Varying an antibody Fv against a SnoaL-like protein

The target was a SnoaL-like domain-containing protein from Streptosporangiales, possibly a single domain of it: MKEHMMSREVAKEPRDLSRLFFERVNAGDVGGVVELFEPDAVSRFPDGTLAVGHDQLRAAFEELVASGVEFSAVDDRPSLVNGDLAMTSRHLPIGDVPVEVARRQADGSWRWVLDWANVLTS

The starting Fv, numbered sequentially along each chain, was: VH: EVQLVESGGGLVKPGGSLRLSCAASGFTFSLSRMSWVRQTPEKRLEWVATITADGSDIYFPDSVQGRFTISRDNAKNSLYLQMNSLRAEDTAVYYCARVFLYGSILFIQSWGQGTTVTVSS VL: DIVMTQTPLSLSVTPGQPASISCKSSQSLVQSNGVTNLNWYLQKPGQSPQLLIYLVSKRLSGVPDRFSGSGSGTDFTLKISRVEAEDVGVYYCLQMTLESETFGGGTKVEIK

Modelled complex:
Amino acid sequence: MKEHMMSREVAKEPRDLSRLFFERVNAGDVGGVVELFEPDAVSRFPDGTLAVGHDQLRAAFEELVASGVEFSAVDDRPSLVNGDLAMTSRHLPIGDVPVEVARRQADGSWRWVLDWANVLTS
Amino acid sequence: EVQLVESGGGLVKPGGSLRLSCAASGFTFSLSRMSWVRQTPEKRLEWVATITADGSDIYFPDSVQGRFTISRDNAKNSLYLQMNSLRAEDTAVYYCARVFLYGSILFIQSWGQGTTVTVSS
Amino acid sequence: DIVMTQTPLSLSVTPGQPASISCKSSQSLVQSNGVTNLNWYLQKPGQSPQLLIYLVSKRLSGVPDRFSGSGSGTDFTLKISRVEAEDVGVYYCLQMTLESETFGGGTKVEIK
């Protein structure tokens, strides 16, 4: 049996997204991080700039992976789910509170479509 | 490979002007917050200016406010520092600095080799 | 304006012995979101500064575990448990916000 099952684990529930995100960042898997986002997803940085779509997200996550920063596992707050949309959030040990919107995909997995990396920054 | 290459330093008389340039490569410049930091002959490090990735916000310490201007050209992967009304205390090695920002994590991630500015009569 | 005071100005250390560097701020560095961006840099002779510690106490990947940071509020410390020849240079603390950056005055570490 191969170590990899032909494809990466998908987020079966909205709360899986953050776990997979930090695992893949810590493992240096930029492609796997980008796959947690829809192709046209939008992420807002604390200084008000936006990363729009996979190309800009990949560039940002390449920088994050290369930075040498490591993340601890964190449990999500209970997700708010309405049909094919969910809001996800967690309190990171570094003090940030990211808030995201996820959407259910045709295969039943979840991907992020909107990402506000830390709602506590002004 | 990340590279930050400063240029434009030199000798200038008090009251004069210089424009510094920084050529960036090996990362997505348009997504990176950038700073200028100088090192005095006494080896003190002093922040000089910061500009956000899209250029929408700019910050300076009081010591250079009104005399220095920071700008960027994201199409050319270039950062600039215009220095006017130069004083002897502006004598330093000037570094171009890439600032890492993710959520609340904030640090200077990369530094260039520096360019020397000497203000002397 | 925040003032960052580093002590001592210099250290002369026997190889294998510990070193401790203090950084004190004129006001609390705890931001409204509970975060403190207090970082430690080493500038080796002839080089640009390099990051060792971020967020007070977190070692950057690849930094030896003999380096440790601690502190809160206004008082911060960098410790080197066993100084090696490659650790010589000038150490700086740096506080950052989105609107400002303030360095300590530096601490020169030498081997005696």

All complexes were modelled, so the structures and binding outcomes are predictions rather than measurements.

The first variant was heavy S30W/S32F/Q109R. In heavy CDR1, Ser30 had no steady contact and Ser32 hydrogen-bonded to target Glu63, while Gln109 in heavy CDR3 grazed target Glu63, Ala66 and Ser67. The modelled interaction got stronger, and this became the current lead. Trp30 lay against target Thr49 and Gln56, Phe32 rested on Glu63, and Arg109 hydrogen-bonded to the backbone of target Ser67. Heavy Thr28 also gained hydrogen bonds to Glu63. The larger side chains probably covered more surface, though none was tested alone.

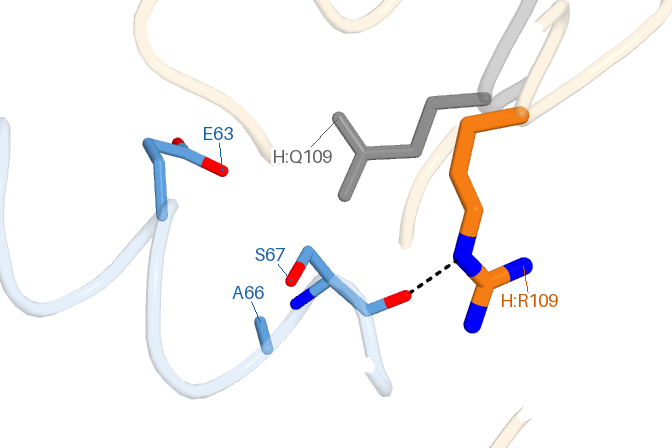
Heavy Q109R near target Glu63, Ala66 and Ser67, with the old side chain gray, the new one orange and the target's residues blue. Only one of the repeated predictions is pictured each time, with dashes for its possible hydrogen bonds; the text follows the consensus of the predictions, so the two can differ.

Next came heavy F32K/Y102I/I105W. Phe32 had touched target Glu63, while in CDR3 Tyr102 met target Phe45, Leu64 and Phe71, and Ile105 met Val69 and Ile94. The variant ranked lower and was dropped. Lys32 formed a salt bridge with Glu63 and Trp105 hydrogen-bonded to the Ile94 backbone, but Ile102 no longer reached Phe45, and heavy Arg33 lost its salt bridge to target Asp47. The new polar bonds apparently did not make up for these losses.

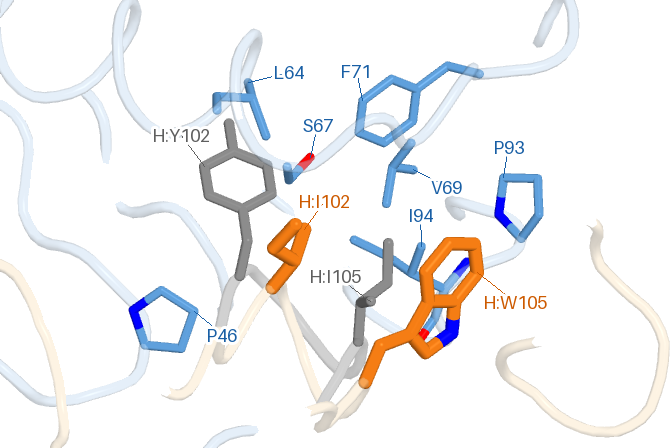
Heavy Y102I/I105W beside target Leu64, Val69, Phe71 and Ile94.

Heavy W30M/I105S replaced the tryptophan on target Thr49 and Gln56 and the isoleucine on target Val69 and Ile94. It was predicted to be very harmful. Met30 only brushed Gln56, Ser105 hardly reached Ile94, and heavy Thr28 came away from target Glu63. Lost nonpolar bulk at either position could explain the drop.

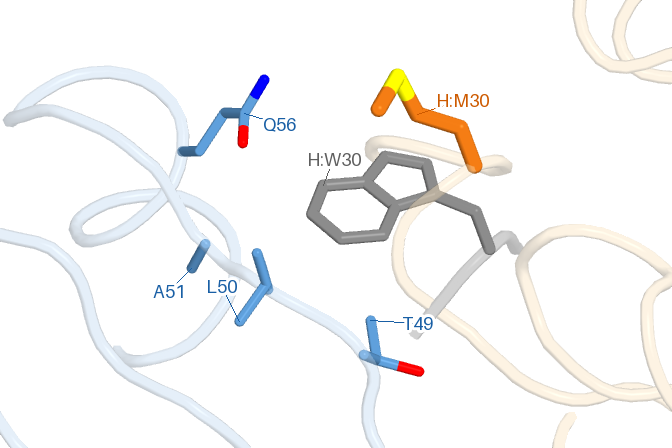
Heavy W30M near target Thr49, Ala51 and Gln56.

Heavy F27L/Y102H was combined with light N33L. Phe27 had skimmed target Glu63, Tyr102 sat among target Phe45, Leu64 and Phe71, and light Asn33 was loosely near target Ile94 and Gly95. The modelled interaction got weaker. Leu27 stayed marginal and light Leu33 reached target Gly95 and Leu120, but His102 lost Phe45, as isoleucine had. That hydrophobic patch may need a larger ring.

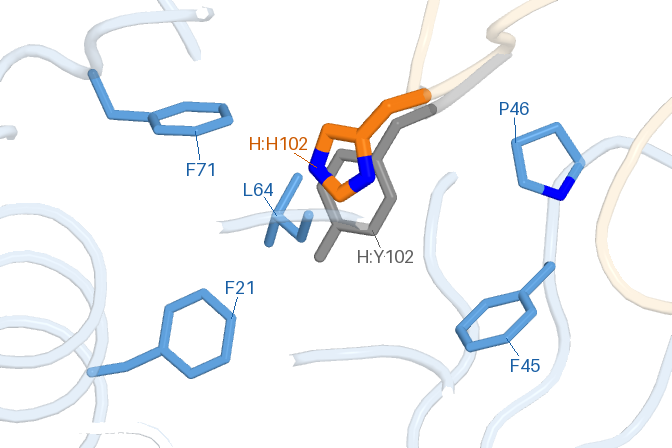
Heavy Y102H among target Phe21, Phe45, Leu64 and Phe71.

Heavy L31F/F100I came with light Y54L. Leu31 had touched target Ala60, and Phe100 covered target Leu64, Ser67 and Val69. Light Tyr54, a framework residue, lay on Val69 and hydrogen-bonded to the backbone of target Glu70. This variant ranked far lower. Phe31 added target Phe45, but neither Ile100 nor light Leu54 held a steady contact. Stripping the aromatic rings from around Val69 was the likely cost.

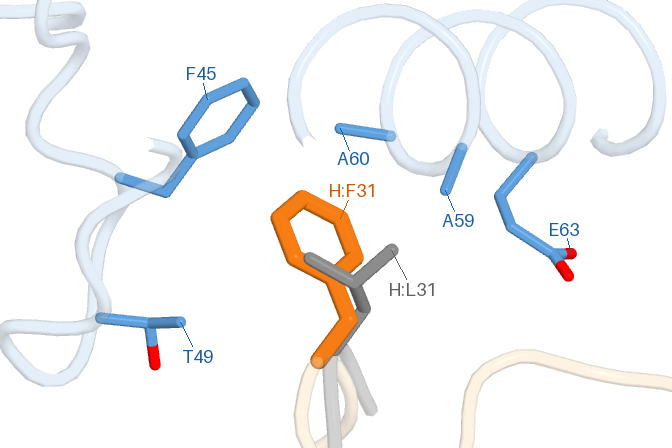
Heavy L31F near target Phe45, Ala60 and Glu63.

Heavy L31F was then paired with light Q31K. Heavy Leu31 still rested on target Ala60, and light Gln31 had no stable contact. The pair was predicted to be helpful and was carried into the current lead. Heavy Phe31 spanned target Phe45, Ala60 and Glu63, while light Lys31 remained unengaged. The ring bridging a target strand and helix was the more plausible contributor, although an indirect effect of the lysine could not be excluded.

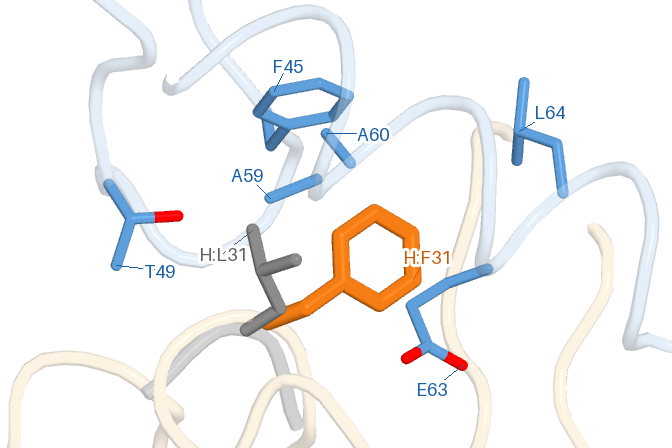
Heavy L31F with target Phe45, Ala60, Glu63 and Leu64.

Light L60N/L98R altered a leucine lying on target Gly68 and another that grazed target Ser122. The changes were predicted to be harmless but no better, and were not kept. Asn60 let go of Gly68, and Arg98 made only glancing contact with target Pro46, Asp47 and Thr121. Both positions seemed peripheral.

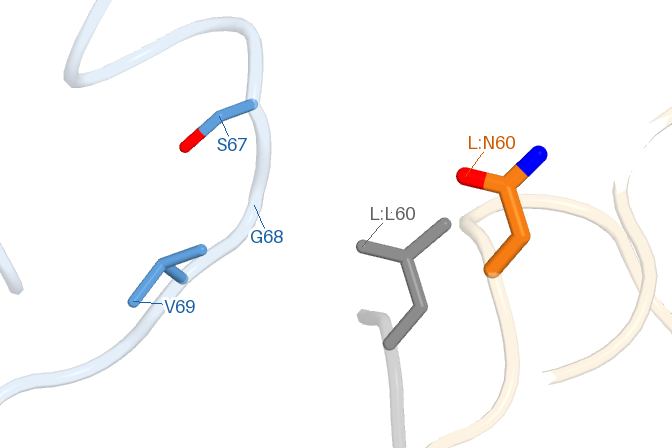
Light L60N beside target Ser67, Gly68 and Val69.

Heavy W30S/F31L restored the starting residues in place of Trp30, on target Thr49, and Phe31, on target Phe45, Ala60 and Glu63. The modelled interaction became much weaker. Ser30 made no lasting contact, Leu31 shifted to target Ala51 and Gln56, and heavy Thr28 lost its hydrogen bonds to target Ala59 and Glu63. The aromatic pair probably both covered surface and held the loop in position.

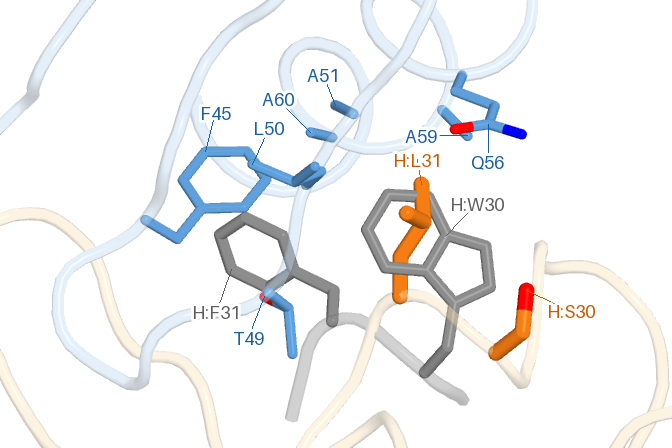
Heavy W30S/F31L near target Phe45, Thr49, Gln56 and Ala60.

In heavy L101Y/G103E, the old leucine had touched target Pro46, and the glycine barely approached Pro46 and Asp96. The variant ranked higher and became the current lead. Tyr101 lay along target Pro46 and Asp47 and hydrogen-bonded to Asp96. Glu103 reached target Phe22 and Leu92, perhaps through its methylene groups, with no salt bridge seen. Heavy Trp30 also settled against target Phe45 and Ala51 and made a backbone hydrogen bond to Thr49. Fuller occupation of the space around CDR3 may have outweighed the loss of heavy Ile105's contact with target Ile94.

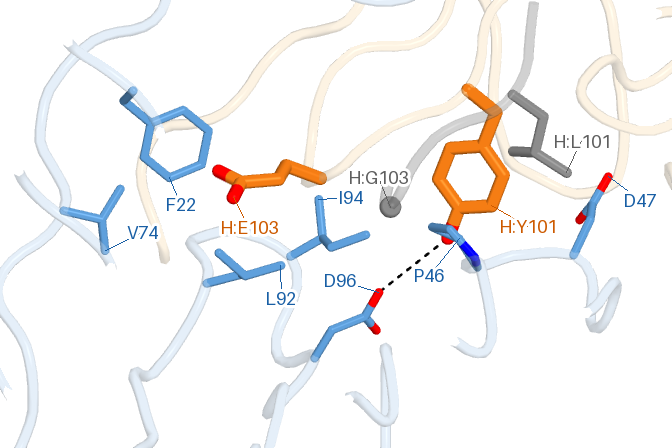
Heavy L101Y/G103E among target Phe22, Pro46, Asp47, Leu92 and Asp96.

Heavy T28W/F31N followed. Thr28 had hydrogen-bonded to target Glu63 and the Ala59 backbone, and Phe31 now touched target Phe45, Ala60, Glu63 and Leu64. Predicted binding weakened sharply. Trp28 merely leaned on Ala59, Asn31 traded the nonpolar contacts for a hydrogen bond to target Thr49, and heavy Trp30 lost Phe45 and Ala51. Extra bulk seemed a poor substitute for the threonine's hydrogen bonds, though either change could have been responsible.

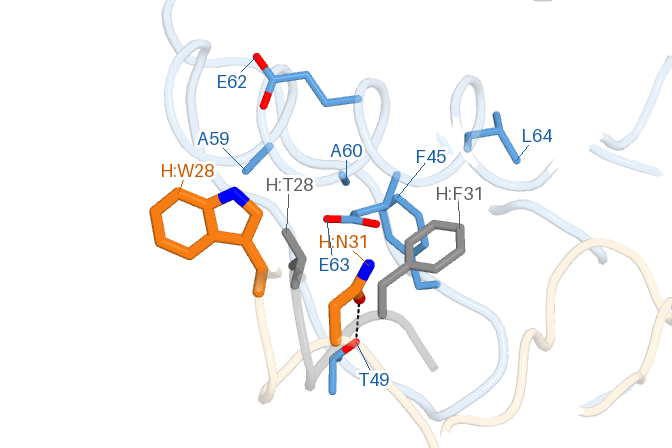
Heavy T28W/F31N near target Phe45, Thr49, Ala59 and Glu63.

Heavy F31M/Y101T was joined by light V35W. Phe31 had bridged target Phe45 and the helix, Tyr101 engaged target Pro46, Asp47 and Asp96, and light Val35 touched target Pro93 and Ile94. The combination ranked much lower. Light Trp35 added a hydrogen bond to the Pro93 backbone, but Met31 lost Glu63 and Leu64, Thr101 scarcely reached Asp47, and heavy Trp30 slipped off Phe45 and Thr49. Losing the heavy-chain rings probably outweighed the light-chain gain.

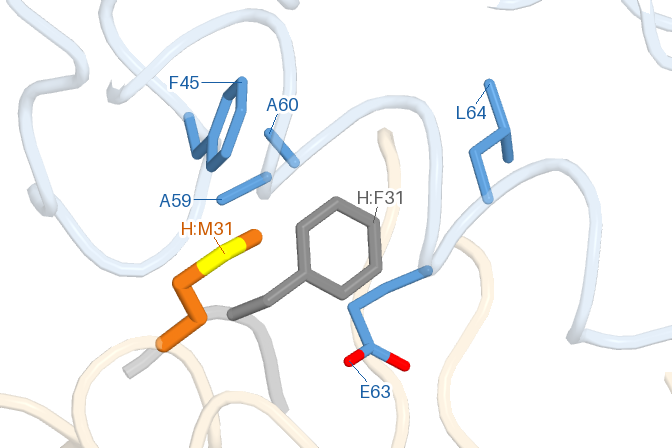
Heavy F31M beside target Phe45, Ala59, Ala60, Glu63 and Leu64.

Heavy F32I/D54E changed the ring on target Glu63 and a CDR2 aspartate that lay along target Asp47, Gly48 and Thr49, hydrogen-bonding backbone to backbone with Asp47. It was predicted to be strongly harmful. Ile32 still touched Glu63, but Glu54 lost the hydrogen bond and sat only loosely on the strand, and heavy Trp30 lost target Phe45 and Ala51. With the charge unchanged, the longer acid may have spoiled a close fit, although Ile32 could have contributed.

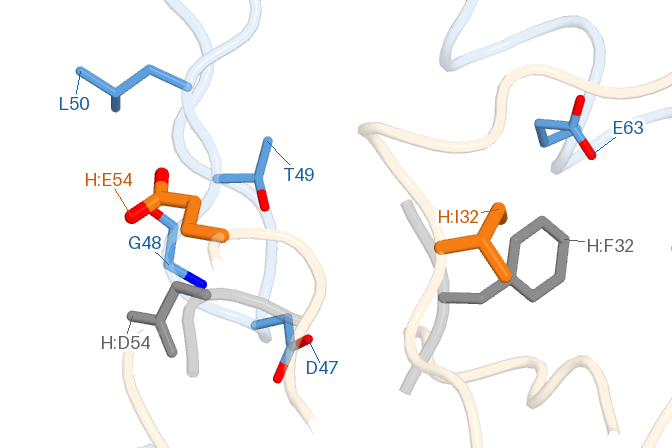
Heavy F32I/D54E near target Asp47, Gly48, Thr49 and Glu63.

Heavy F31N was next paired with light L60F, replacing the ring between target Phe45 and the helix, and the leucine on target Gly68. The modelled interaction got far weaker. Light Phe60 added target Ser67, but Asn31 kept only Phe45, and heavy Trp30 lost Phe45 and Ala60. A small polar amide probably could not fill this largely nonpolar site.

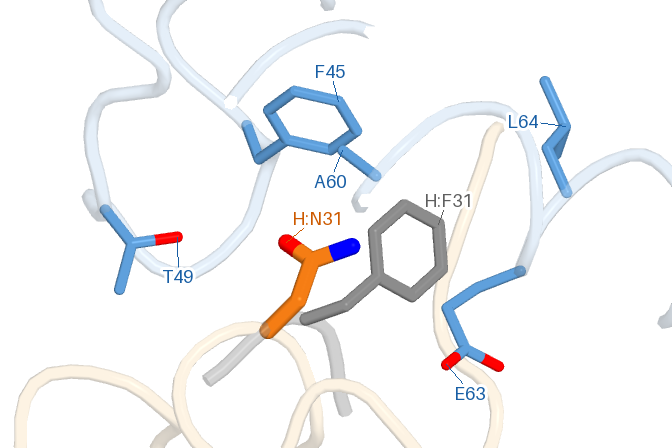
Heavy F31N near target Phe45, Ala60, Glu63 and Leu64.

Heavy R33V/F100E was combined with light L60N. Arg33 had formed a salt bridge with target Asp47, Phe100 covered target Leu64, Ser67 and Val69, and light Leu60 touched target Gly68. The variant ranked far lower. It could not be placed reliably on the target, so its contacts were unknown. Since light L60N had been tolerated earlier, removing the salt bridge or putting an acid on a hydrophobic patch was the likelier cause.

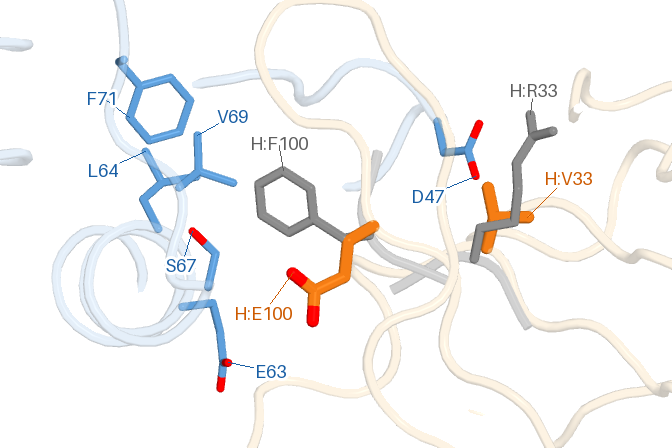
Heavy R33V/F100E laid onto the current lead's pose, near target Asp47, Leu64, Ser67 and Val69.

The best design carried heavy S30W/L31F/S32F/L101Y/G103E/Q109R and light Q31K. It ranked far above the start, with a confidently predicted interface: VH: EVQLVESGGGLVKPGGSLRLSCAASGFTFWFFRMSWVRQTPEKRLEWVATITADGSDIYFPDSVQGRFTISRDNAKNSLYLQMNSLRAEDTAVYYCARVFYYESILFIRSWGQGTTVTVSS VL: DIVMTQTPLSLSVTPGQPASISCKSSQSLVKSNGVTNLNWYLQKPGQSPQLLIYLVSKRLSGVPDRFSGSGSGTDFTLKISRVEAEDVGVYYCLQMTLESETFGGGTKVEIK

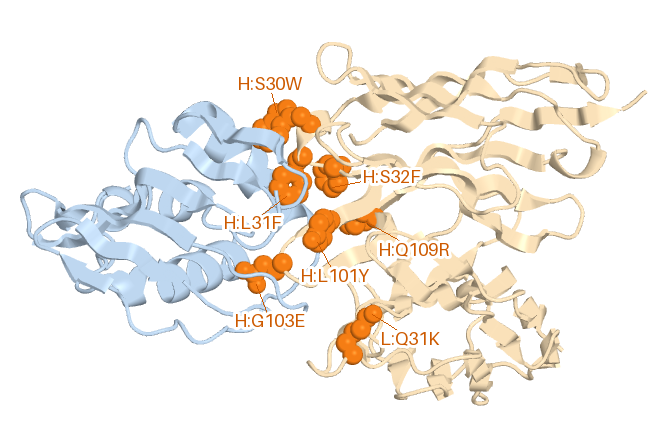
The whole final complex, with the target pale blue, the binder pale orange and side chains differing from the start as orange spheres.

Although no change was tested alone, the predictions favored aromatic cover for the target's nonpolar surface. Heavy Trp30 and Phe31 sat over target Phe45 and Ala60, heavy Tyr102 reached target Phe21, Phe45, Leu64 and Phe71, and heavy Phe100, Ile105 and Phe107 joined light Tyr54 around target Val69. Heavy Tyr101 offered a ring for target Pro46 and a hydroxyl for Asp96, while the long side chain of heavy Glu103 extended to target Phe22 and Leu92.

The favored polar contacts were heavy Thr28 and Arg98 with target Glu63, which heavy Phe32 also covered, heavy Arg33 and the backbone of the short Asp54 with target Asp47, and heavy Arg109 with the backbone of target Ser67. The light chain added hydrogen bonds to the target backbone at Gly68, Glu70 and Pro93, while light positions 60 and 98 appeared more tolerant. The predictions argued against smaller or more polar replacements for the central hydrophobic residues, against enlarging heavy positions 28 and 54, and against trading broad nonpolar contact for an isolated hydrogen bond or salt bridge.